# Mutants of a minibinder against a Lactobacillus N-acetyltransferase

Target, an N-acetyltransferase from Lactobacillus: MYNPQDPHQFFETYDNNDVLVCRWTMDQIDRKDGTVWVMNHFFFVPTEDSKKSMPRLLDDEMDTVLDIAKESGYPIWPLDPLIIDYFEKHPEFHQIWYHRPFKR

Starting minibinder: MKKLSLKSEDGVVYDFIEDNGEYSLEISNPDGSKPKVGELDEDEYLLLIAVSMGLKTKEEALEAIETMSLNGVPAFEIKAPDGTRYEETFEEN

Predicted starting complex, target first:
Amino acid sequence: MYNPQDPHQFFETYDNNDVLVCRWTMDQIDRKDGTVWVMNHFFFVPTEDSKKSMPRLLDDEMDTVLDIAKESGYPIWPLDPLIIDYFEKHPEFHQIWYHRPFKR
Amino acid sequence: MKKLSLKSEDGVVYDFIEDNGEYSLEISNPDGSKPKVGELDEDEYLLLIAVSMGLKTKEEALEAIETMSLNGVPAFEIKAPDGTRYEETFEEN
């Protein structure tokens, strides 16, 4: 459960059989230019069913992440390749992307 | 050069590199592709290592690196509070 007073957030997603499908963390770090959420430890359990549902699960999870960034006012530093790819493909995340790499 | 490598269960490798005062993070997918990651300053290097290892401070991260440099690190699993597991190796030249 998201607690805005806790700098260390832990998230889990379960399927209809109460089996863990996905988990990740968001941890605040203090930078010279402000507080930042580091999004890390992303783990997606690979099964046939989870592979089919992954796009929908990821959209729902990223909606939660976007809401957290907006509510806290802190940007997100994604460290997981799947999340970095999602940020690149979804422009609504570009303004909250901490250290967004410059493209040529 | 110092390189701390964390390998996730799904095969993603996080290489935290310090070389002659320059700091970086390289992320490698199992298929060999690498997302672009900019250069880090020392503070970012230590803070990201701390987050990745489940430590709370950059001072704890620095102490962990110094311990690994002095003693060598056997491969063992780091289990983050979320259940994510990494294999950890350390290399120094």

All structures and binding effects described here are computed, not measured.

## L40F and D82I

The L40F/D82I mutant is a far poorer predicted binder than the starting design, which remains the parent. In the parent, binder loop residue Leu40 rests on target Trp77, while Asp82, in another loop, meets target Phe10, Thr25 and His41. The mutant cannot be placed reliably, and neither mutation can be blamed alone.

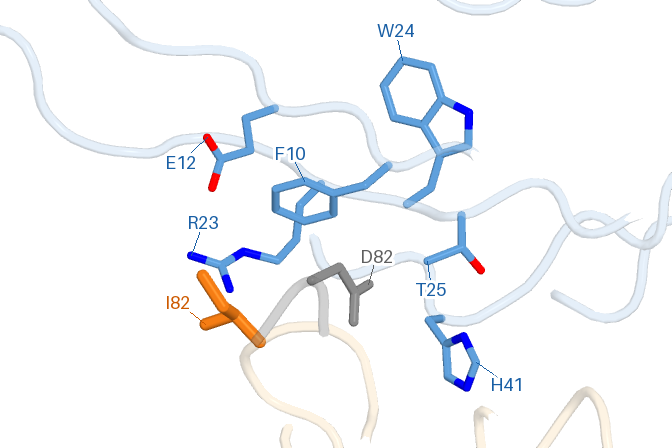
D82I overlaid on the parent's pose near target Phe10, Thr25 and His41, with the old side chain gray, the new one orange and target residues blue. Throughout, dashed lines are the polar contacts of just the one model drawn; the discussion ignores those that don't recur across predictions.

## I27W

With I27W, predicted binding is greatly reduced. Binder Ile27, on strand 3, lies against target Leu79 and Pro81. The indole may be too large for this spot, although the mutant gives no dependable structure to check.

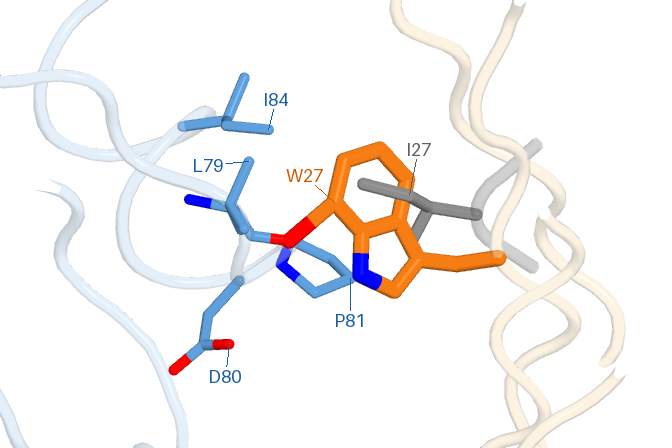
I27W beside target Leu79, Pro81 and Ile84.

## D43R

D43R is strongly disfavored by the calculation. Binder Asp43, on helix 1, forms a salt bridge with target Arg31. Reversing the charge probably turns attraction into repulsion, though the mutant's binding mode is uncertain.

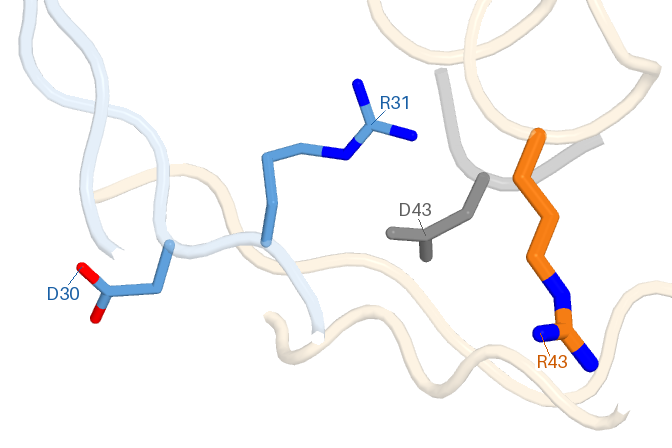
D43R with target Asp30 and Arg31.

## D43E and G83D

D43E with G83D leaves predicted binding essentially unchanged, and the parent is kept. Binder Glu43 preserves the bridge to target Arg31, suggesting that charge matters more here than length. Binder Gly83, on strand 6, only grazes target Arg23, whereas Asp83 contacts target Phe10. The binder shifts, and its Asp82 and Tyr86 lose their packing against target His41.

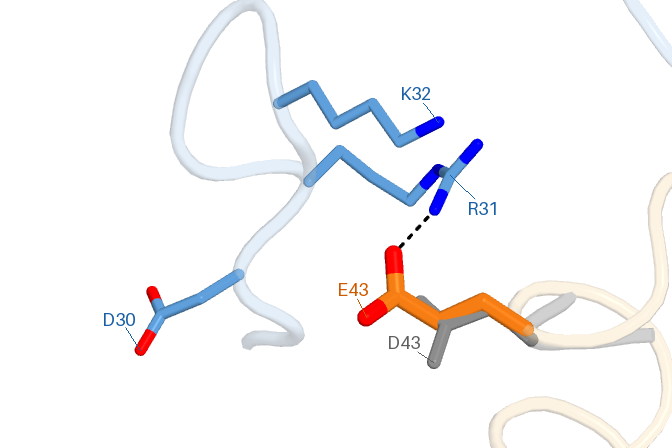
D43E near target Asp30, Arg31 and Lys32.

## E9L and A80Q

The E9L/A80Q mutant is predicted to bind about as well as the parent and is not retained. Binder loop residue Leu9 packs against target Phe43, which Glu9 hardly reaches, but binder Gln80 gives up the alanine's contact with target His41. Gain and loss may cancel.

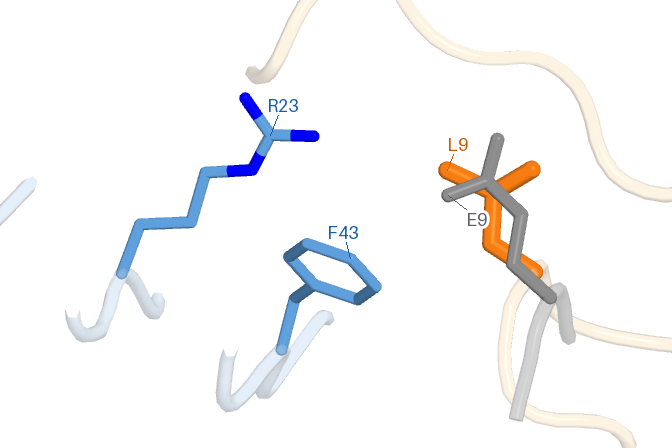
E9L beside target Arg23 and Phe43.

## L40A and Y86F

Together, L40A and Y86F are computed to be highly unfavorable. Alanine removes most of the side chain that touches target Trp77, while phenylalanine drops the hydroxyl from the binder ring resting on target His41. No reliable complex emerges, and the two effects cannot be separated.

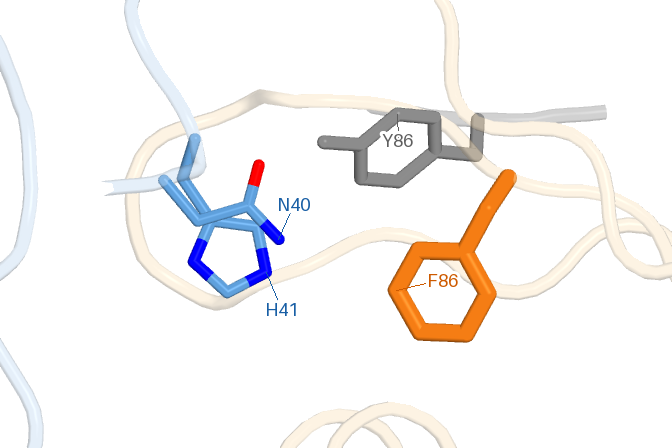
Y86F overlaid on the parent's pose, with target Asn40 and His41.

## I27L and E44Q

The I27L/E44Q mutant is predicted to bind much more weakly, with no trustworthy placement. Binder Glu44, on helix 1, pairs with target Arg31, packs against Trp77 and hydrogen-bonds to His99. Losing its charge could be responsible, as could the altered branching of binder residue 27 beside target Leu79 and Pro81.

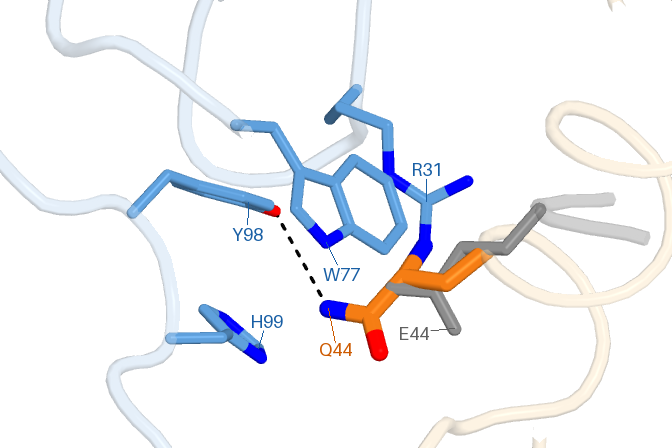
E44Q among target Arg31, Trp77 and His99.

## V51L

V51L makes little difference to predicted binding, so the parent stays. On helix 1, leucine keeps the valine's packing against target Asp27 and Val38 and also reaches Ile29. This may be offset by lost hydrogen bonds, from its own backbone to target His41 and from binder Ser52 to target Asn40.

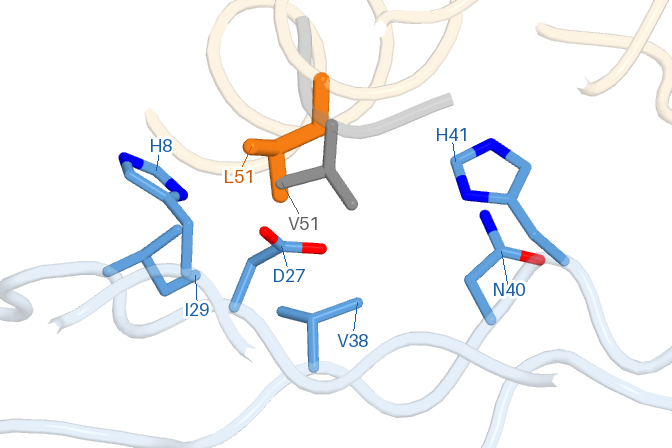
V51L with target Asp27, Ile29, Val38 and His41.

## L48I and P81S

The L48I/P81S pair is computed to be roughly neutral and is not carried forward. On binder helix 1, Ile48 meets target Val38, Trp77 and Leu79 just as leucine does, so this hydrophobic patch appears to accept either isomer. Binder loop residue 81 makes no lasting contact as proline or serine.

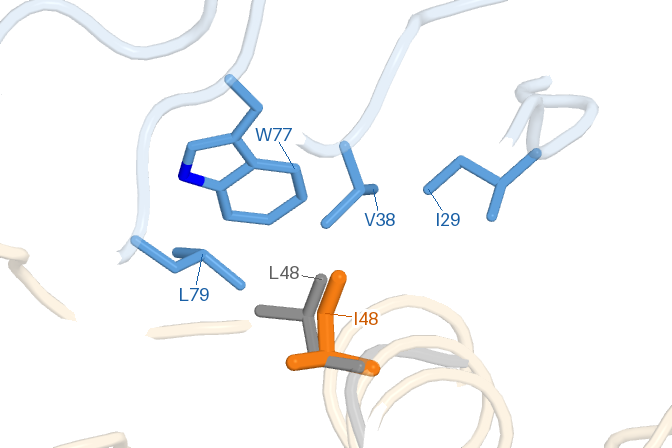
L48I facing target Val38, Trp77 and Leu79.

## D82N

D82N gives a far better predicted binder, which becomes the parent. Binder Asn82 still lies against target Phe10 and Thr25, but now hydrogen-bonds to the backbone of His41. A likely reason is that the amide can donate a hydrogen bond, which a charged aspartate cannot. Elsewhere, binder Glu9 gains a salt bridge with target Arg23, and binder Asp10 bonds to the backbone of target Phe44.

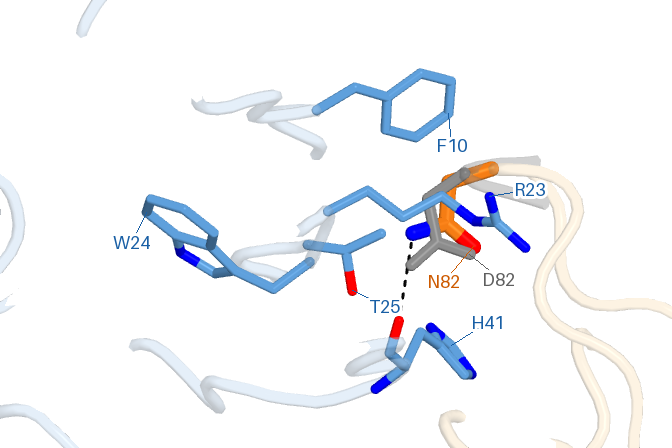
D82N near target Phe10, Thr25 and His41.

## S52H

S52H reduces predicted binding relative to the new parent. Binder Ser52, on helix 1, hydrogen-bonds to target Asn40 and, through its backbone, to His41. Histidine keeps the Asn40 bond but loses the one to His41, and binder Leu25 and Ile27 part from target Phe102. The larger ring may disturb how the helix sits.

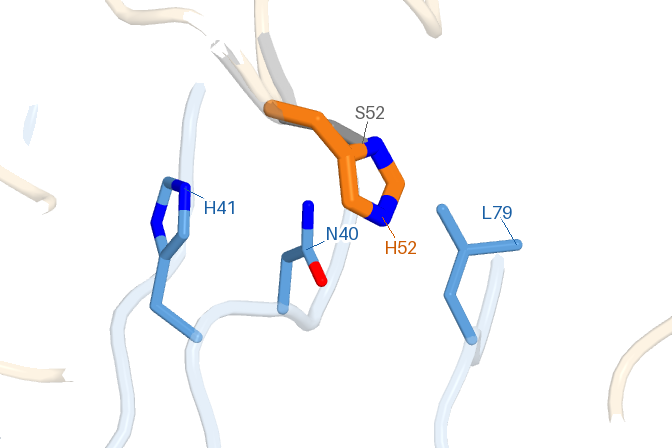
S52H beside target Asn40, His41 and Leu79.

## V37I and P81S

The V37I/P81S combination is heavily disfavored by the calculation. Binder Val37, on strand 4, shares a backbone hydrogen bond with target Lys103, whereas Ile37 makes no persistent contact. Binder Pro81 rests on target Phe10 in this parent, and serine loses that contact. P81S may therefore cost more than it did alongside L48I, but its effect is not isolated.

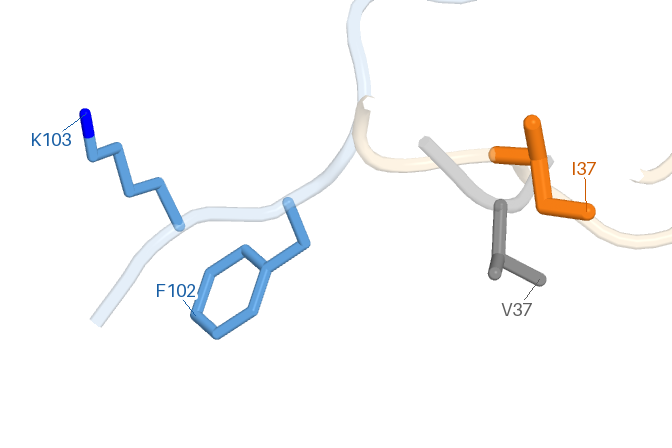
V37I with target Phe102 and Lys103.

## L40Y and T84Y

With L40Y and T84Y, the mutant is predicted to bind far more weakly. Both tyrosines add packing: binder Tyr40 reaches target His99 as well as Trp77, and binder Tyr84 spreads over target His41, Phe42 and Phe43. However, the hydrogen bonds from binder Thr84, on strand 6, to target Arg23 and the His41 backbone disappear. The extra packing apparently does not compensate.

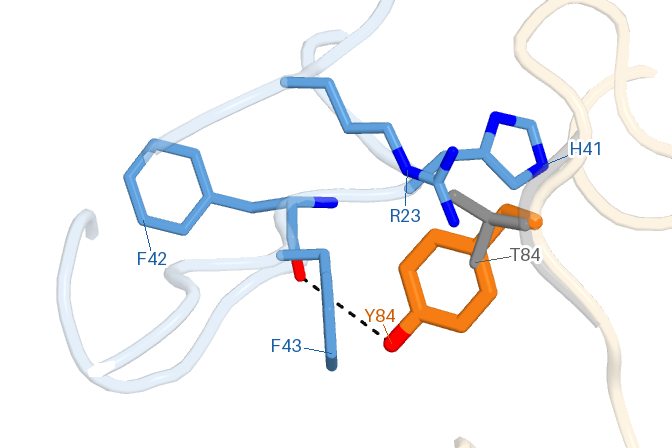
T84Y among target Arg23, His41, Phe42 and Phe43.

## K34E and G38H

K34E with G38H improves predicted binding, and both mutations join D82N in the parent. Binder Gly38, on strand 4, only brushes target Phe102. Histidine in its place hydrogen-bonds to target Trp77 and His99 and packs against both and Pro101. Binder loop residue 34 stays at the fringe, where an acid could complement target Lys103 and Arg104. The contacts point toward the histidine, but neither mutation is tested alone.

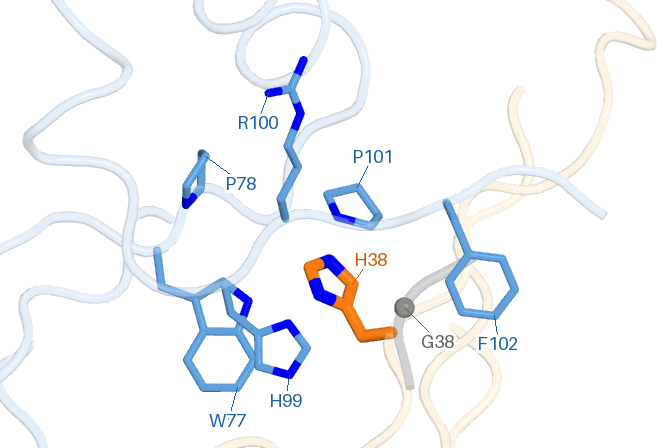
G38H with target Trp77, His99, Pro101 and Phe102.

## I27H and D43Y

The I27H/D43Y mutant is a much poorer predicted binder than this parent. Binder His27 keeps contact with target Pro81 but not Leu79. Binder Tyr43 trades the salt bridge with target Arg31 for a hydrogen bond to the backbone of Asp30. Either the lost hydrophobic contact or the lost charge pair could explain the decline.

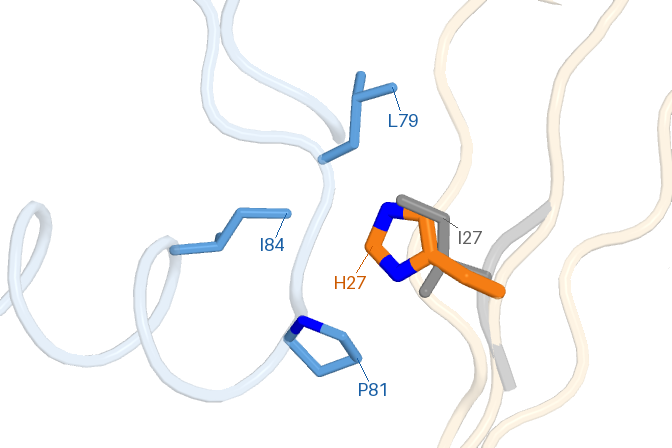
I27H near target Leu79, Pro81 and Ile84.

## N29H and L40Y

Combining N29H and L40Y sharply reduces predicted binding. Binder loop residue Asn29 lies on target Pro81, whereas His29 engages target Phe42 and Asp80. Binder Tyr40 keeps target Trp77 and adds Pro101. The binder moves, and the loss of contacts such as its Tyr14 packing against target Leu79 may outweigh these additions.

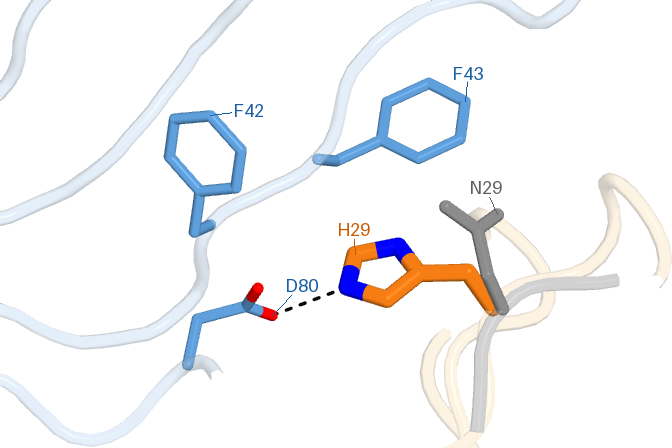
N29H near target Phe42, Phe43 and Asp80, with the parent overlaid on the mutant's pose.

## I27Y and T84Y

I27Y paired with T84Y is computed to be very unfavorable. Binder Tyr27 retains target Leu79 and Pro81 and adds Ile84, so its contacts do not explain the result. Binder Tyr84 bonds to the backbone of target Phe42 but again forfeits the threonine's bonds to target Arg23 and His41, a plausible cause.

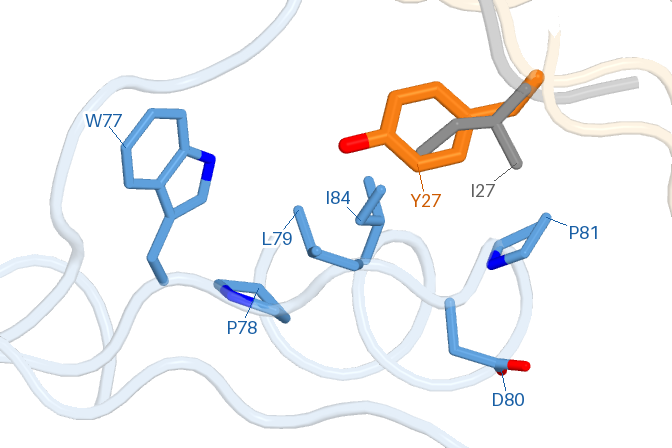
I27Y alongside target Leu79, Pro81 and Ile84.

## L40I and T84E

The L40I/T84E mutant is predicted to bind much more weakly, and the parent stands. Binder Ile40 still contacts target Trp77, but binder Glu84 merely skims target Arg23 and His41. The missing threonine hydrogen bonds are again a reasonable suspect, though L40I may contribute.

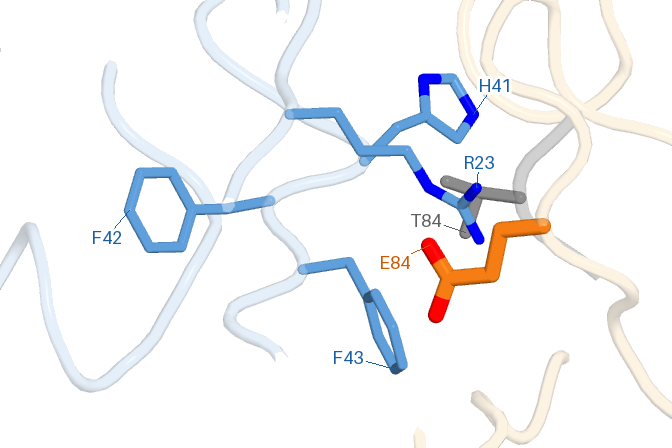
T84E beside target Arg23 and His41.

## Final design and target preferences

The best design carries K34E, G38H and D82N. It is predicted to bind far more tightly than the start, through a confidently modelled interface.

Final sequence: MKKLSLKSEDGVVYDFIEDNGEYSLEISNPDGSEPKVHELDEDEYLLLIAVSMGLKTKEEALEAIETMSLNGVPAFEIKAPNGTRYEETFEEN

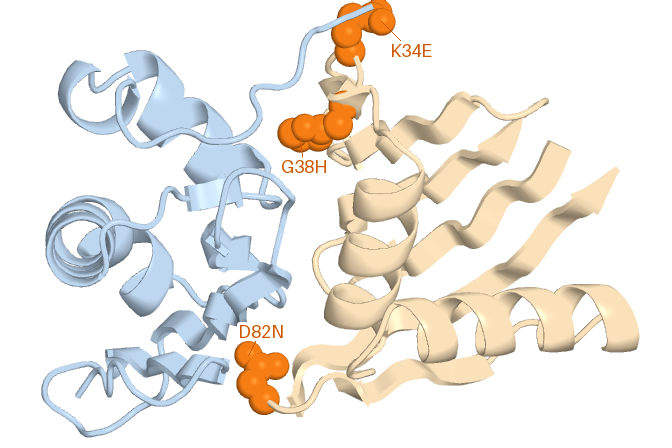
The final complex, with the target pale blue, the binder pale orange and the K34E, G38H and D82N side chains as orange spheres.

The predictions favor compact polar side chains around target His41: asparagine at binder position 82, serine rather than histidine at 52, and probably threonine at 84. Target Arg31 is best matched by acids at binder positions 41, 43 and 44, with aspartate or glutamate apparently serving at 43. Medium aliphatic side chains at binder positions 27, 40 and 48 cover the hydrophobic surface of target Trp77, Leu79 and Pro81. Binder His38, favored together with Glu34, adds packing and hydrogen bonds at target Trp77 and His99.

The calculations argue most directly against tryptophan at binder position 27 and arginine at 43. Every mutant replacing binder Ile27, Leu40 or Thr84 is strongly disfavored, although the evidence for the last two comes only from double mutants. Overall, larger side chains that add packing at the expense of existing hydrogen bonds bring no predicted benefit.